# Nanobody design against a Verrucomicrobiae HTH araC/xylS-type domain-containing protein

Target sequence: MKDMAKIADLAATQFNVRFRSVLQMSPTDYVLSRRIQDAQKLLTESSESMADIAIDVGFVDQSHFTKRFRKVTGMTPLACRKRFRR

Starting nanobody (VHH), numbered sequentially like the target: QVQLQESGGGLVQAGGSLRLSCAASGSLSEDTVMGWYRQAPGKQRELLASISRSGRTAYADSVKDRFTISRDNAKNTVYLQINSLKPEDTAVYYCNSDDLAIVGDDNDYWGQGTQVTVSS

This is the structural model for those sequences.
């Protein structure tokens, strides 16, 4: 009985840490992350240029698109297209 | 290498308009975004407008009703029409190119800038 409460507390702690990292994300960072995910989909599903994709997904600071894409996905836009293009 | 040369700046009265030009030397790929930025004294550089080689455009909310980006691919030139100018538009305006397919530190290029000064 008490052991189940401790296990629930540990799971709640991990959830709170993960939830807090998500909740601590700024609105701007959240929007950018969503735009990178949309770009990743277009890179794999279309032949649009990377410039067109960046603009279509509303990426405001295109000079940082490739760097932000790498930070979110772990690979460059070019590598993503070459590896996963359908 | 890509070199960018801005022109068209100057002194203009509030309410006036200017057309800025950015001539690019060299070949620009289909994955290159061209953009216009500005930086006022004491402020961070801000993106105003972007355009792809195919003609897709994006604008910062602060300028989308007054600024228009366009390009002439035959001249390898990008333009920024800036209308209804206000004193707060006073800044150095920069052209940028960024090839989004290139990995590394040298994937973008900047011009030297053109001064726009708006008098009240």
């Amino acid at each position: 009985m008490k052991d189940m409460a401790k296990i629930a507390d540990l799971a709640a702690t991990q959830f709170n840490v993960r939830f807090r990292s998500v909740l601590q994300m700024s609105p701007t960072d959240y929007v950018l992350s969503r735009r990178i995910q949309d770009a990743q989909k277009l890179l794999t599903e279309s032949s649009e240029s990377m410039a067109d994709i960046a603009i279509d997904v509303g990426f405001v600071d295109q000079s940082h698109f490739t760097k932000r894409f790498r930070k979110v996905t772990g690979m460059t836009p070019l590598a993503c297209r070459k590896r996963f293009r359908r | 290498q890509v070199q960018l040369q801005e022109s068209g700046g100057g002194l203009v009265q509030a309410g006036g308009s200017l057309r800025l030009s950015c001539a690019a030397s060299g070949s620009l790929s289909e994955d290159t975004v061209m953009g216009w930025y500005r930086q006022a004294p004491g402020k961070q550089r801000e993106l105003l407008a972007s355009i792809s080689r195919s003609g897709r455009t994006a604008y910062a909310d602060s300028v989308k009703d007054r600024f228009t980006i366009s390009r002439d691919n035959a001249k390898n030139t990008v333009y920024l029409q800036i209308n209804s100018l206000k004193p707060e538009d006073t800044a150095v305006y920069y052209c940028n190119s960024d090839d989004l397919a290139i990995v590394g530190d040298d994937n973008d290029y900047w011009g030297q800038g053109t001064q726009v000064t708006v008098s009240s």

Nothing here was measured: all structures and effects on binding are computed predictions.

## 1. R56N

The R56N replacement greatly reduced predicted affinity for the target. In the starting design, which was the initial reference, Arg56 of the binder's CDR2 formed salt bridges with target Asp52 and Asp56 and lay against Ile55. The variant could not be placed on the target with confidence. Asparagine is shorter and uncharged, so it probably could not serve the two acidic side chains as arginine had.

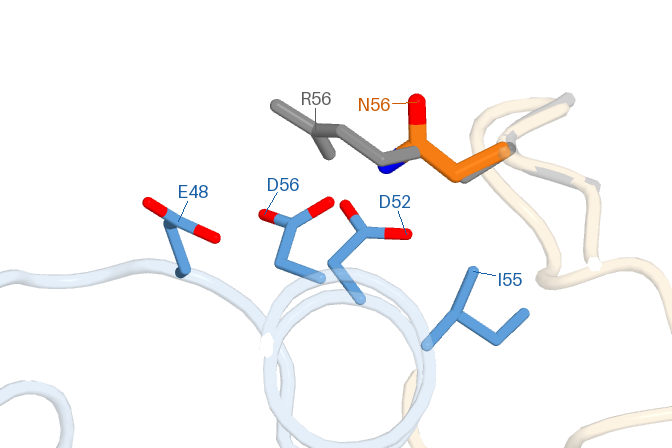
R56N laid onto the earlier design's pose, with the old side chain in gray, the new one in orange and target Glu48, Asp52, Ile55 and Asp56 in blue. In every panel, a dashed line is a polar contact in that particular model; some don't hold up in repeat predictions, and the text doesn't count them.

## 2. R56Y

Binding was modelled for R56Y, which hurt it severely. Again no reliable binding arrangement emerged. Tyrosine is large and can donate a hydrogen bond, but it has no positive charge to pair with target Asp52 and Asp56. The result suggested that bulk alone could not stand in for the salt bridges of Arg56.

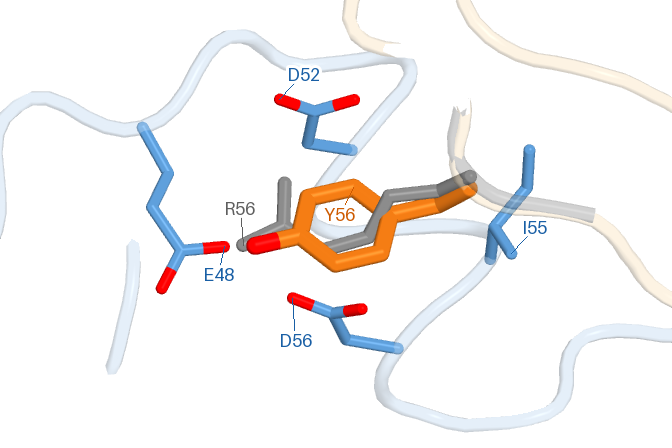
R56Y laid onto the earlier design's pose, beside target Glu48, Asp52, Ile55 and Asp56.

## 3. D31E

By the model's reckoning, the D31E variant was a far weaker binder than the reference. Asp31, in CDR1, rested against target Met50 and made a hydrogen bond to its backbone. With glutamate there, the position of the nanobody became uncertain. The charge was unchanged, so the likely difficulty was geometric: an extra methylene would shift the carboxylate relative to a backbone partner that has little freedom to follow.

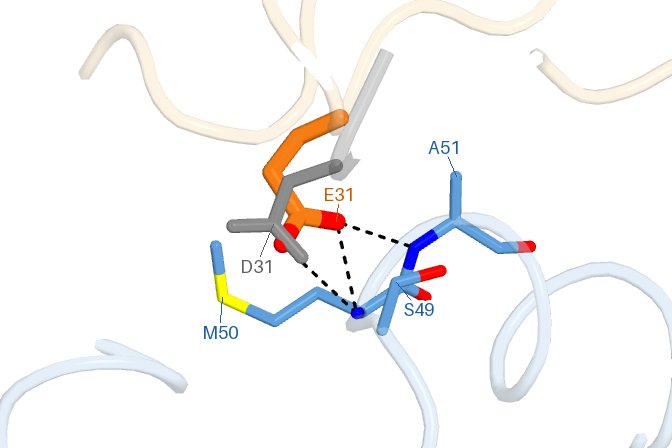
D31E near target Ser49, Met50 and Ala51.

## 4. E30Q

The E30Q replacement lowered predicted affinity. Glu30, in CDR1, used its backbone to form a hydrogen bond with target Ser49. Gln30 kept that bond and added some packing against the same serine, so the contacts did not explain the decline. Loss of the negative charge may have mattered, although Glu30 had no salt bridge to the target.

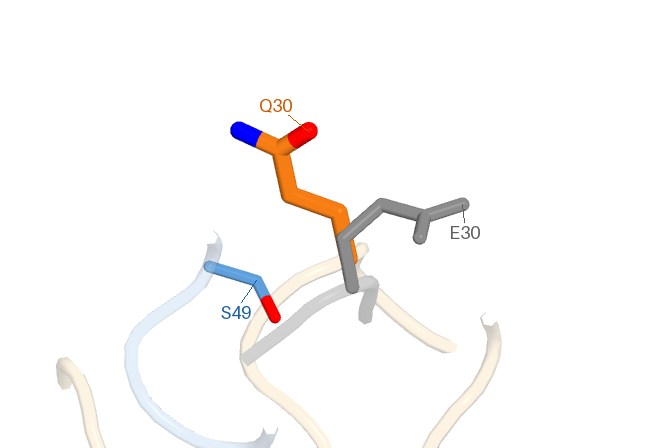
E30Q beside target Ser49.

## 5. D31F

When D31F was evaluated, predicted binding suffered badly. The model found no dependable placement for the variant. A phenyl ring might seem a reasonable neighbor for target Met50, but it cannot make the hydrogen bond that Asp31 made to the methionine's backbone, and it needs much more room. Together with D31E, this pointed to a site that required a short polar side chain.

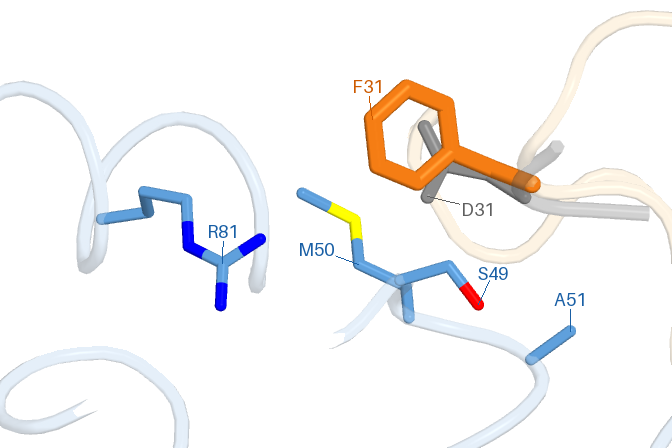
D31F laid onto the earlier design's pose, near target Ser49, Met50, Ala51 and Arg81.

## 6. I51E

The model rated the I51E variant a much weaker binder than the reference. Ile51, in CDR2, only grazed target Ile55, yet the variant had no well-defined bound position. So marginal a contact could hardly account for the loss. This residue usually faces the core of a nanobody, where a carboxylate would be costly and might disturb the neighboring binder residues Ser50 and Ser52.

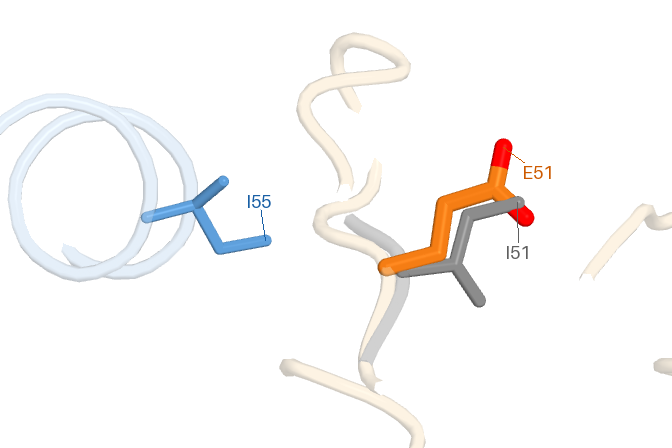
I51E laid onto the earlier design's pose, near target Ile55.

## 7. L100E

The L100E replacement sharply reduced predicted affinity. Leu100, in CDR3, nestled against target Met50 and Phe65, while its backbone formed a hydrogen bond with Thr66. The glutamate variant could not be docked convincingly. Methionine and phenylalanine present a hydrophobic surface, and a carboxylate placed there would presumably shed water without finding a compensating partner.

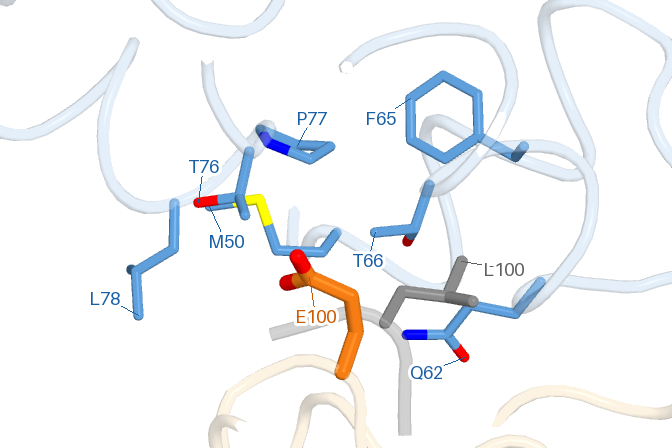
L100E among target Met50, Gln62, Phe65, Thr66 and Leu78.

## 8. A101L

Binding was computed for A101L, which weakened it. Ala101, in CDR3, touched target Met50, and with leucine the model was unsure how the two proteins fitted together. Leucine is chemically compatible with methionine, so size was the more plausible problem. With binder Asp31 and Leu100 already against Met50, there may have been little space left.

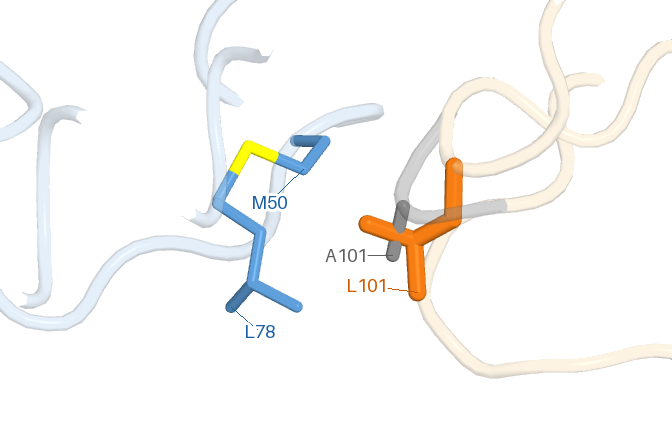
A101L near target Met50 and Leu78.

## 9. D98F

By the model's reckoning, the D98F variant was a stronger binder than the reference. Asp98, in CDR3, had contacted only target Ser63, without a hydrogen bond or salt bridge. Phe98 lay against both Gln62 and Ser63. The ring probably helped by covering more surface and by removing an unpaired charge from the interface.

Contacts also shifted elsewhere. Binder Ser50 exchanged its hydrogen bond to target Gln62 for one to the backbone of Val60. Binder Ala58 came against Val60, and Leu100 against target Ala51. The backbone hydrogen bonds from binder Glu30 to target Ser49 and from Leu100 to Thr66 were lost. The benefit may therefore have come partly from this resettling. D98F was carried forward into the new reference.

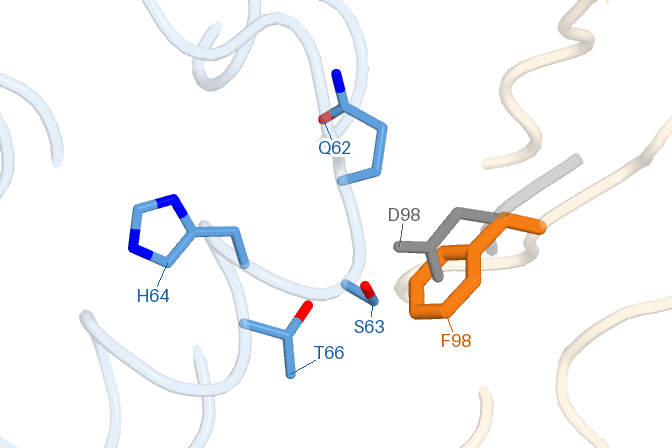
D98F beside target Gln62, Ser63, His64 and Thr66.

## 10. M34I

The M34I replacement enhanced predicted affinity. Neither methionine nor isoleucine at this CDR1 position made a persistent contact with the target, so the contacts offered no explanation. The side chain normally points into the nanobody's core, and a stiffer, branched residue may have steadied the loop carrying Asp31 and Val33. The reference now held both D98F and M34I.

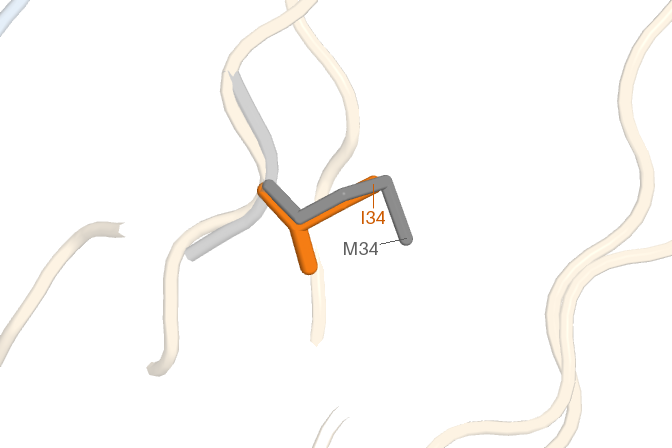
M34I, with no target residue close enough to be drawn.

## 11. S54K

Binding was modelled for S54K, which impaired it greatly. Ser54, in CDR2, formed a hydrogen bond with target Asp52, whereas Lys54 only brushed that residue. Although lysine had the complementary charge, no salt bridge replaced the lost bond. Its amine probably lay too far out on a flexible chain to reach the spot occupied by the serine hydroxyl.

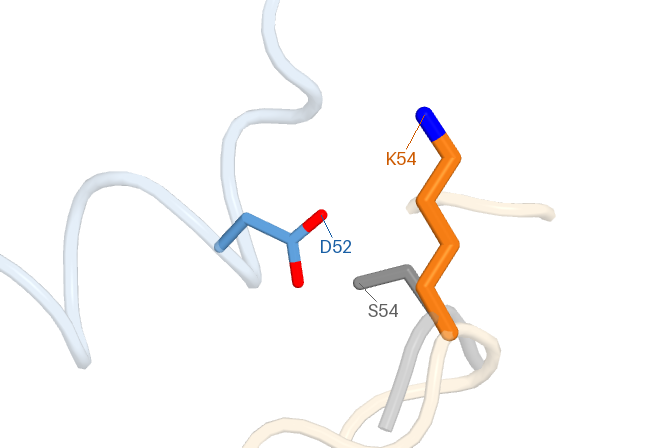
S54K beside target Asp52.

## 12. R56G

In the model's estimate, the R56G variant was a far weaker binder than the reference. In this reference, Arg56 formed salt bridges with target Glu48 as well as Asp52 and Asp56, and still lay along Ile55. Glycine kept only faint contact with Asp52 and Ile55. Asparagine, tyrosine and glycine differ widely in size but are all uncharged, which supported the inference that this acidic patch needed a long, positive side chain.

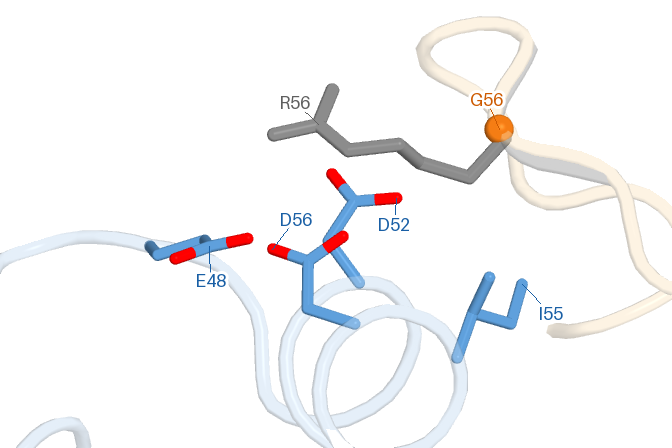
R56G facing target Glu48, Asp52, Ile55 and Asp56.

## 13. S50W

The S50W replacement greatly reduced predicted affinity. Ser50, in CDR2, made a hydrogen bond to the backbone of target Val60. Trp50 also bonded to that backbone and pressed against Ile55, Val60 and Gln62, while binder Tyr37 and Asn96 gained hydrogen bonds to Gln62. However, binder Ala58 lost contact with Val60, and Leu100 lost the contact it had by then with Gln62. The bulky indole may have forced the surfaces into a poorer fit that the added contacts could not offset.

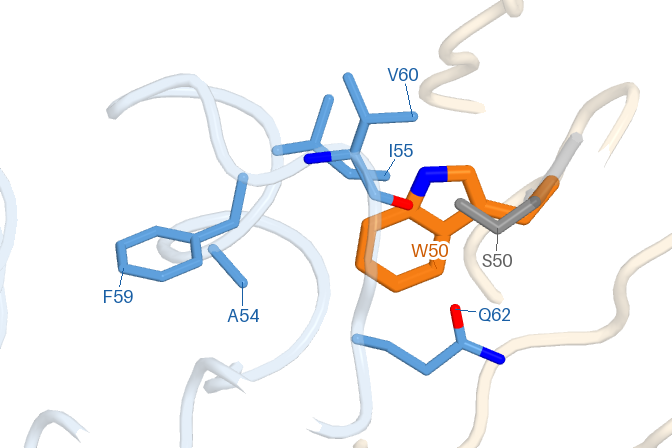
S50W among target Ala54, Ile55, Phe59, Val60 and Gln62.

## 14. S50T

When S50T was evaluated, predicted binding improved. Like serine, Thr50 made a hydrogen bond to the backbone of target Val60, and it gained no other contact to explain the result. Its methyl group may have filled a small space or held the hydroxyl in a favorable orientation, without the crowding inferred for tryptophan. S50T joined D98F and M34I in the reference.

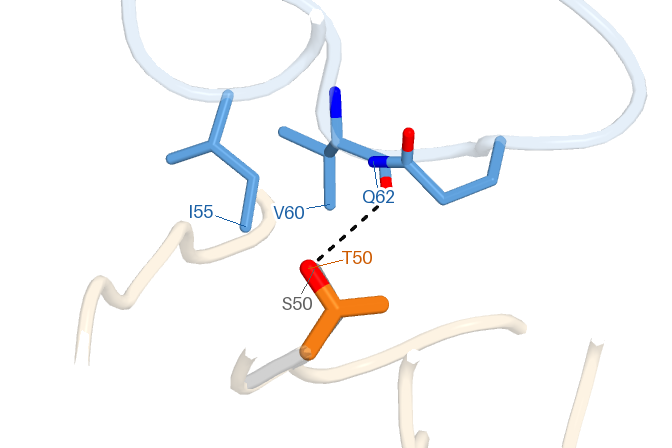
S50T near target Ile55, Val60 and Gln62.

## 15. D31N

The model judged the D31N variant a weaker binder than the reference. Asn31 preserved both the packing against target Met50 and the hydrogen bond to its backbone, and binder Glu30 gained contact with Ser49. The decline was milder than those seen earlier with glutamate or phenylalanine, consistent with a need for aspartate's size and shape. Charge probably contributed too: Met50 lies at the start of a helix, where backbone amides tend to favor a carboxylate over a neutral group.

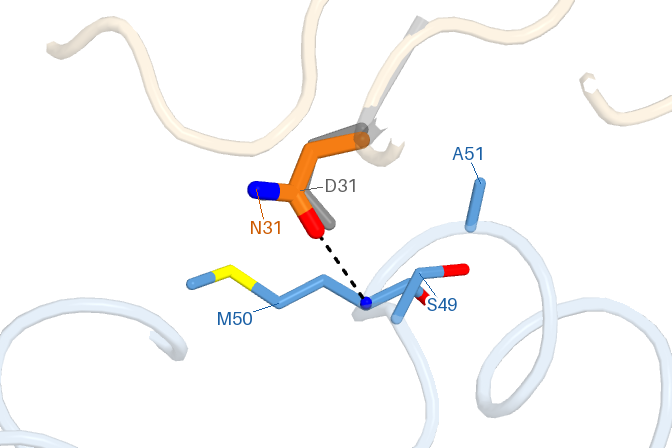
D31N near target Ser49, Met50 and Ala51.

## 16. T57S

The T57S replacement was roughly neutral with respect to predicted affinity. Threonine and serine at this CDR2 position both made only glancing contact with target Ile55, so the methyl group apparently contributed little. The reference kept Thr57.

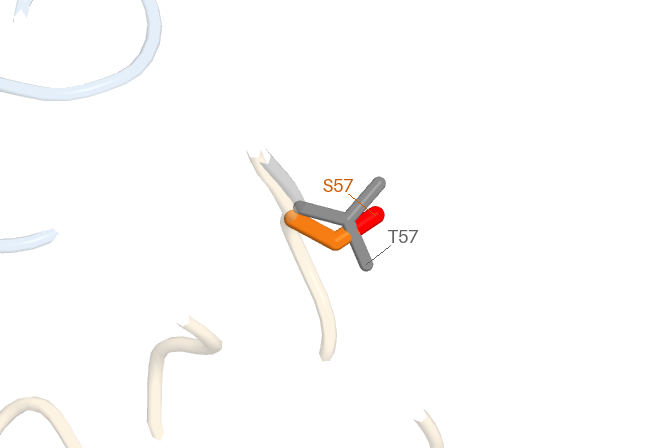
T57S, with no target residue close enough to be drawn.

## What the predictions favor for this target

The best design combined M34I, S50T and D98F. It was predicted to bind far better than the starting nanobody, with a confidently modelled interface.

Final sequence: QVQLQESGGGLVQAGGSLRLSCAASGSLSEDTVIGWYRQAPGKQRELLATISRSGRTAYADSVKDRFTISRDNAKNTVYLQINSLKPEDTAVYYCNSFDLAIVGDDNDYWGQGTQVTVSS

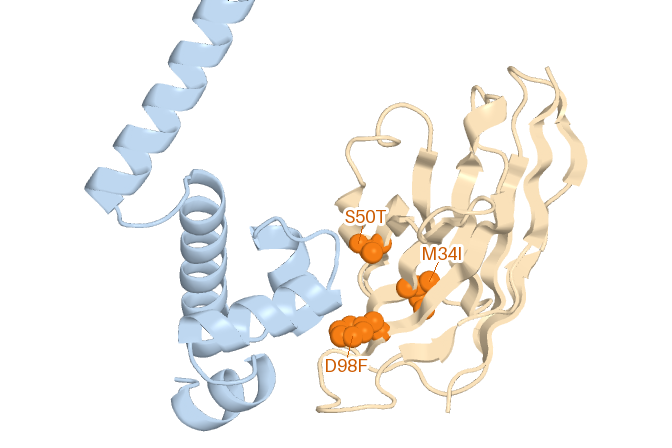
The final complex, with the target in pale blue, the binder in pale orange and the side chains that differ from the start as orange spheres.

At the target's acidic patch of Glu48, Asp52 and Asp56, the predictions favored the long, positive Arg56, with the short hydroxyls of Ser52 and Ser54 bonding to Asp52. Around target Met50, they favored aspartate at binder position 31 for the backbone hydrogen bond, hydrophobic Leu100 reaching across to Phe65, and a small residue at 101, although Ala101 was no longer among the final contacts.

Target Gln62 and Ser63 were better served by an aromatic ring at binder position 98 than by aspartate. The backbone of target Val60 suited a small hydroxyl residue at 50, with threonine the best tried. Binder Val33, against Ala51 and Gln62, and Leu47 and Ala58, against Val60, completed the interface but were never varied. With little or no target contact, isoleucine was preferred at binder positions 34 and 51, while 57 tolerated serine.

The predictions argued against neutral residues at binder positions 30, 31 and 56, acidic ones at 51 and 100, and long or bulky side chains at 31, 50, 54 and 101. Extra contacts or a complementary charge were not enough in themselves, and the closely fitted polar sites appeared to depend on side chains of just the right length.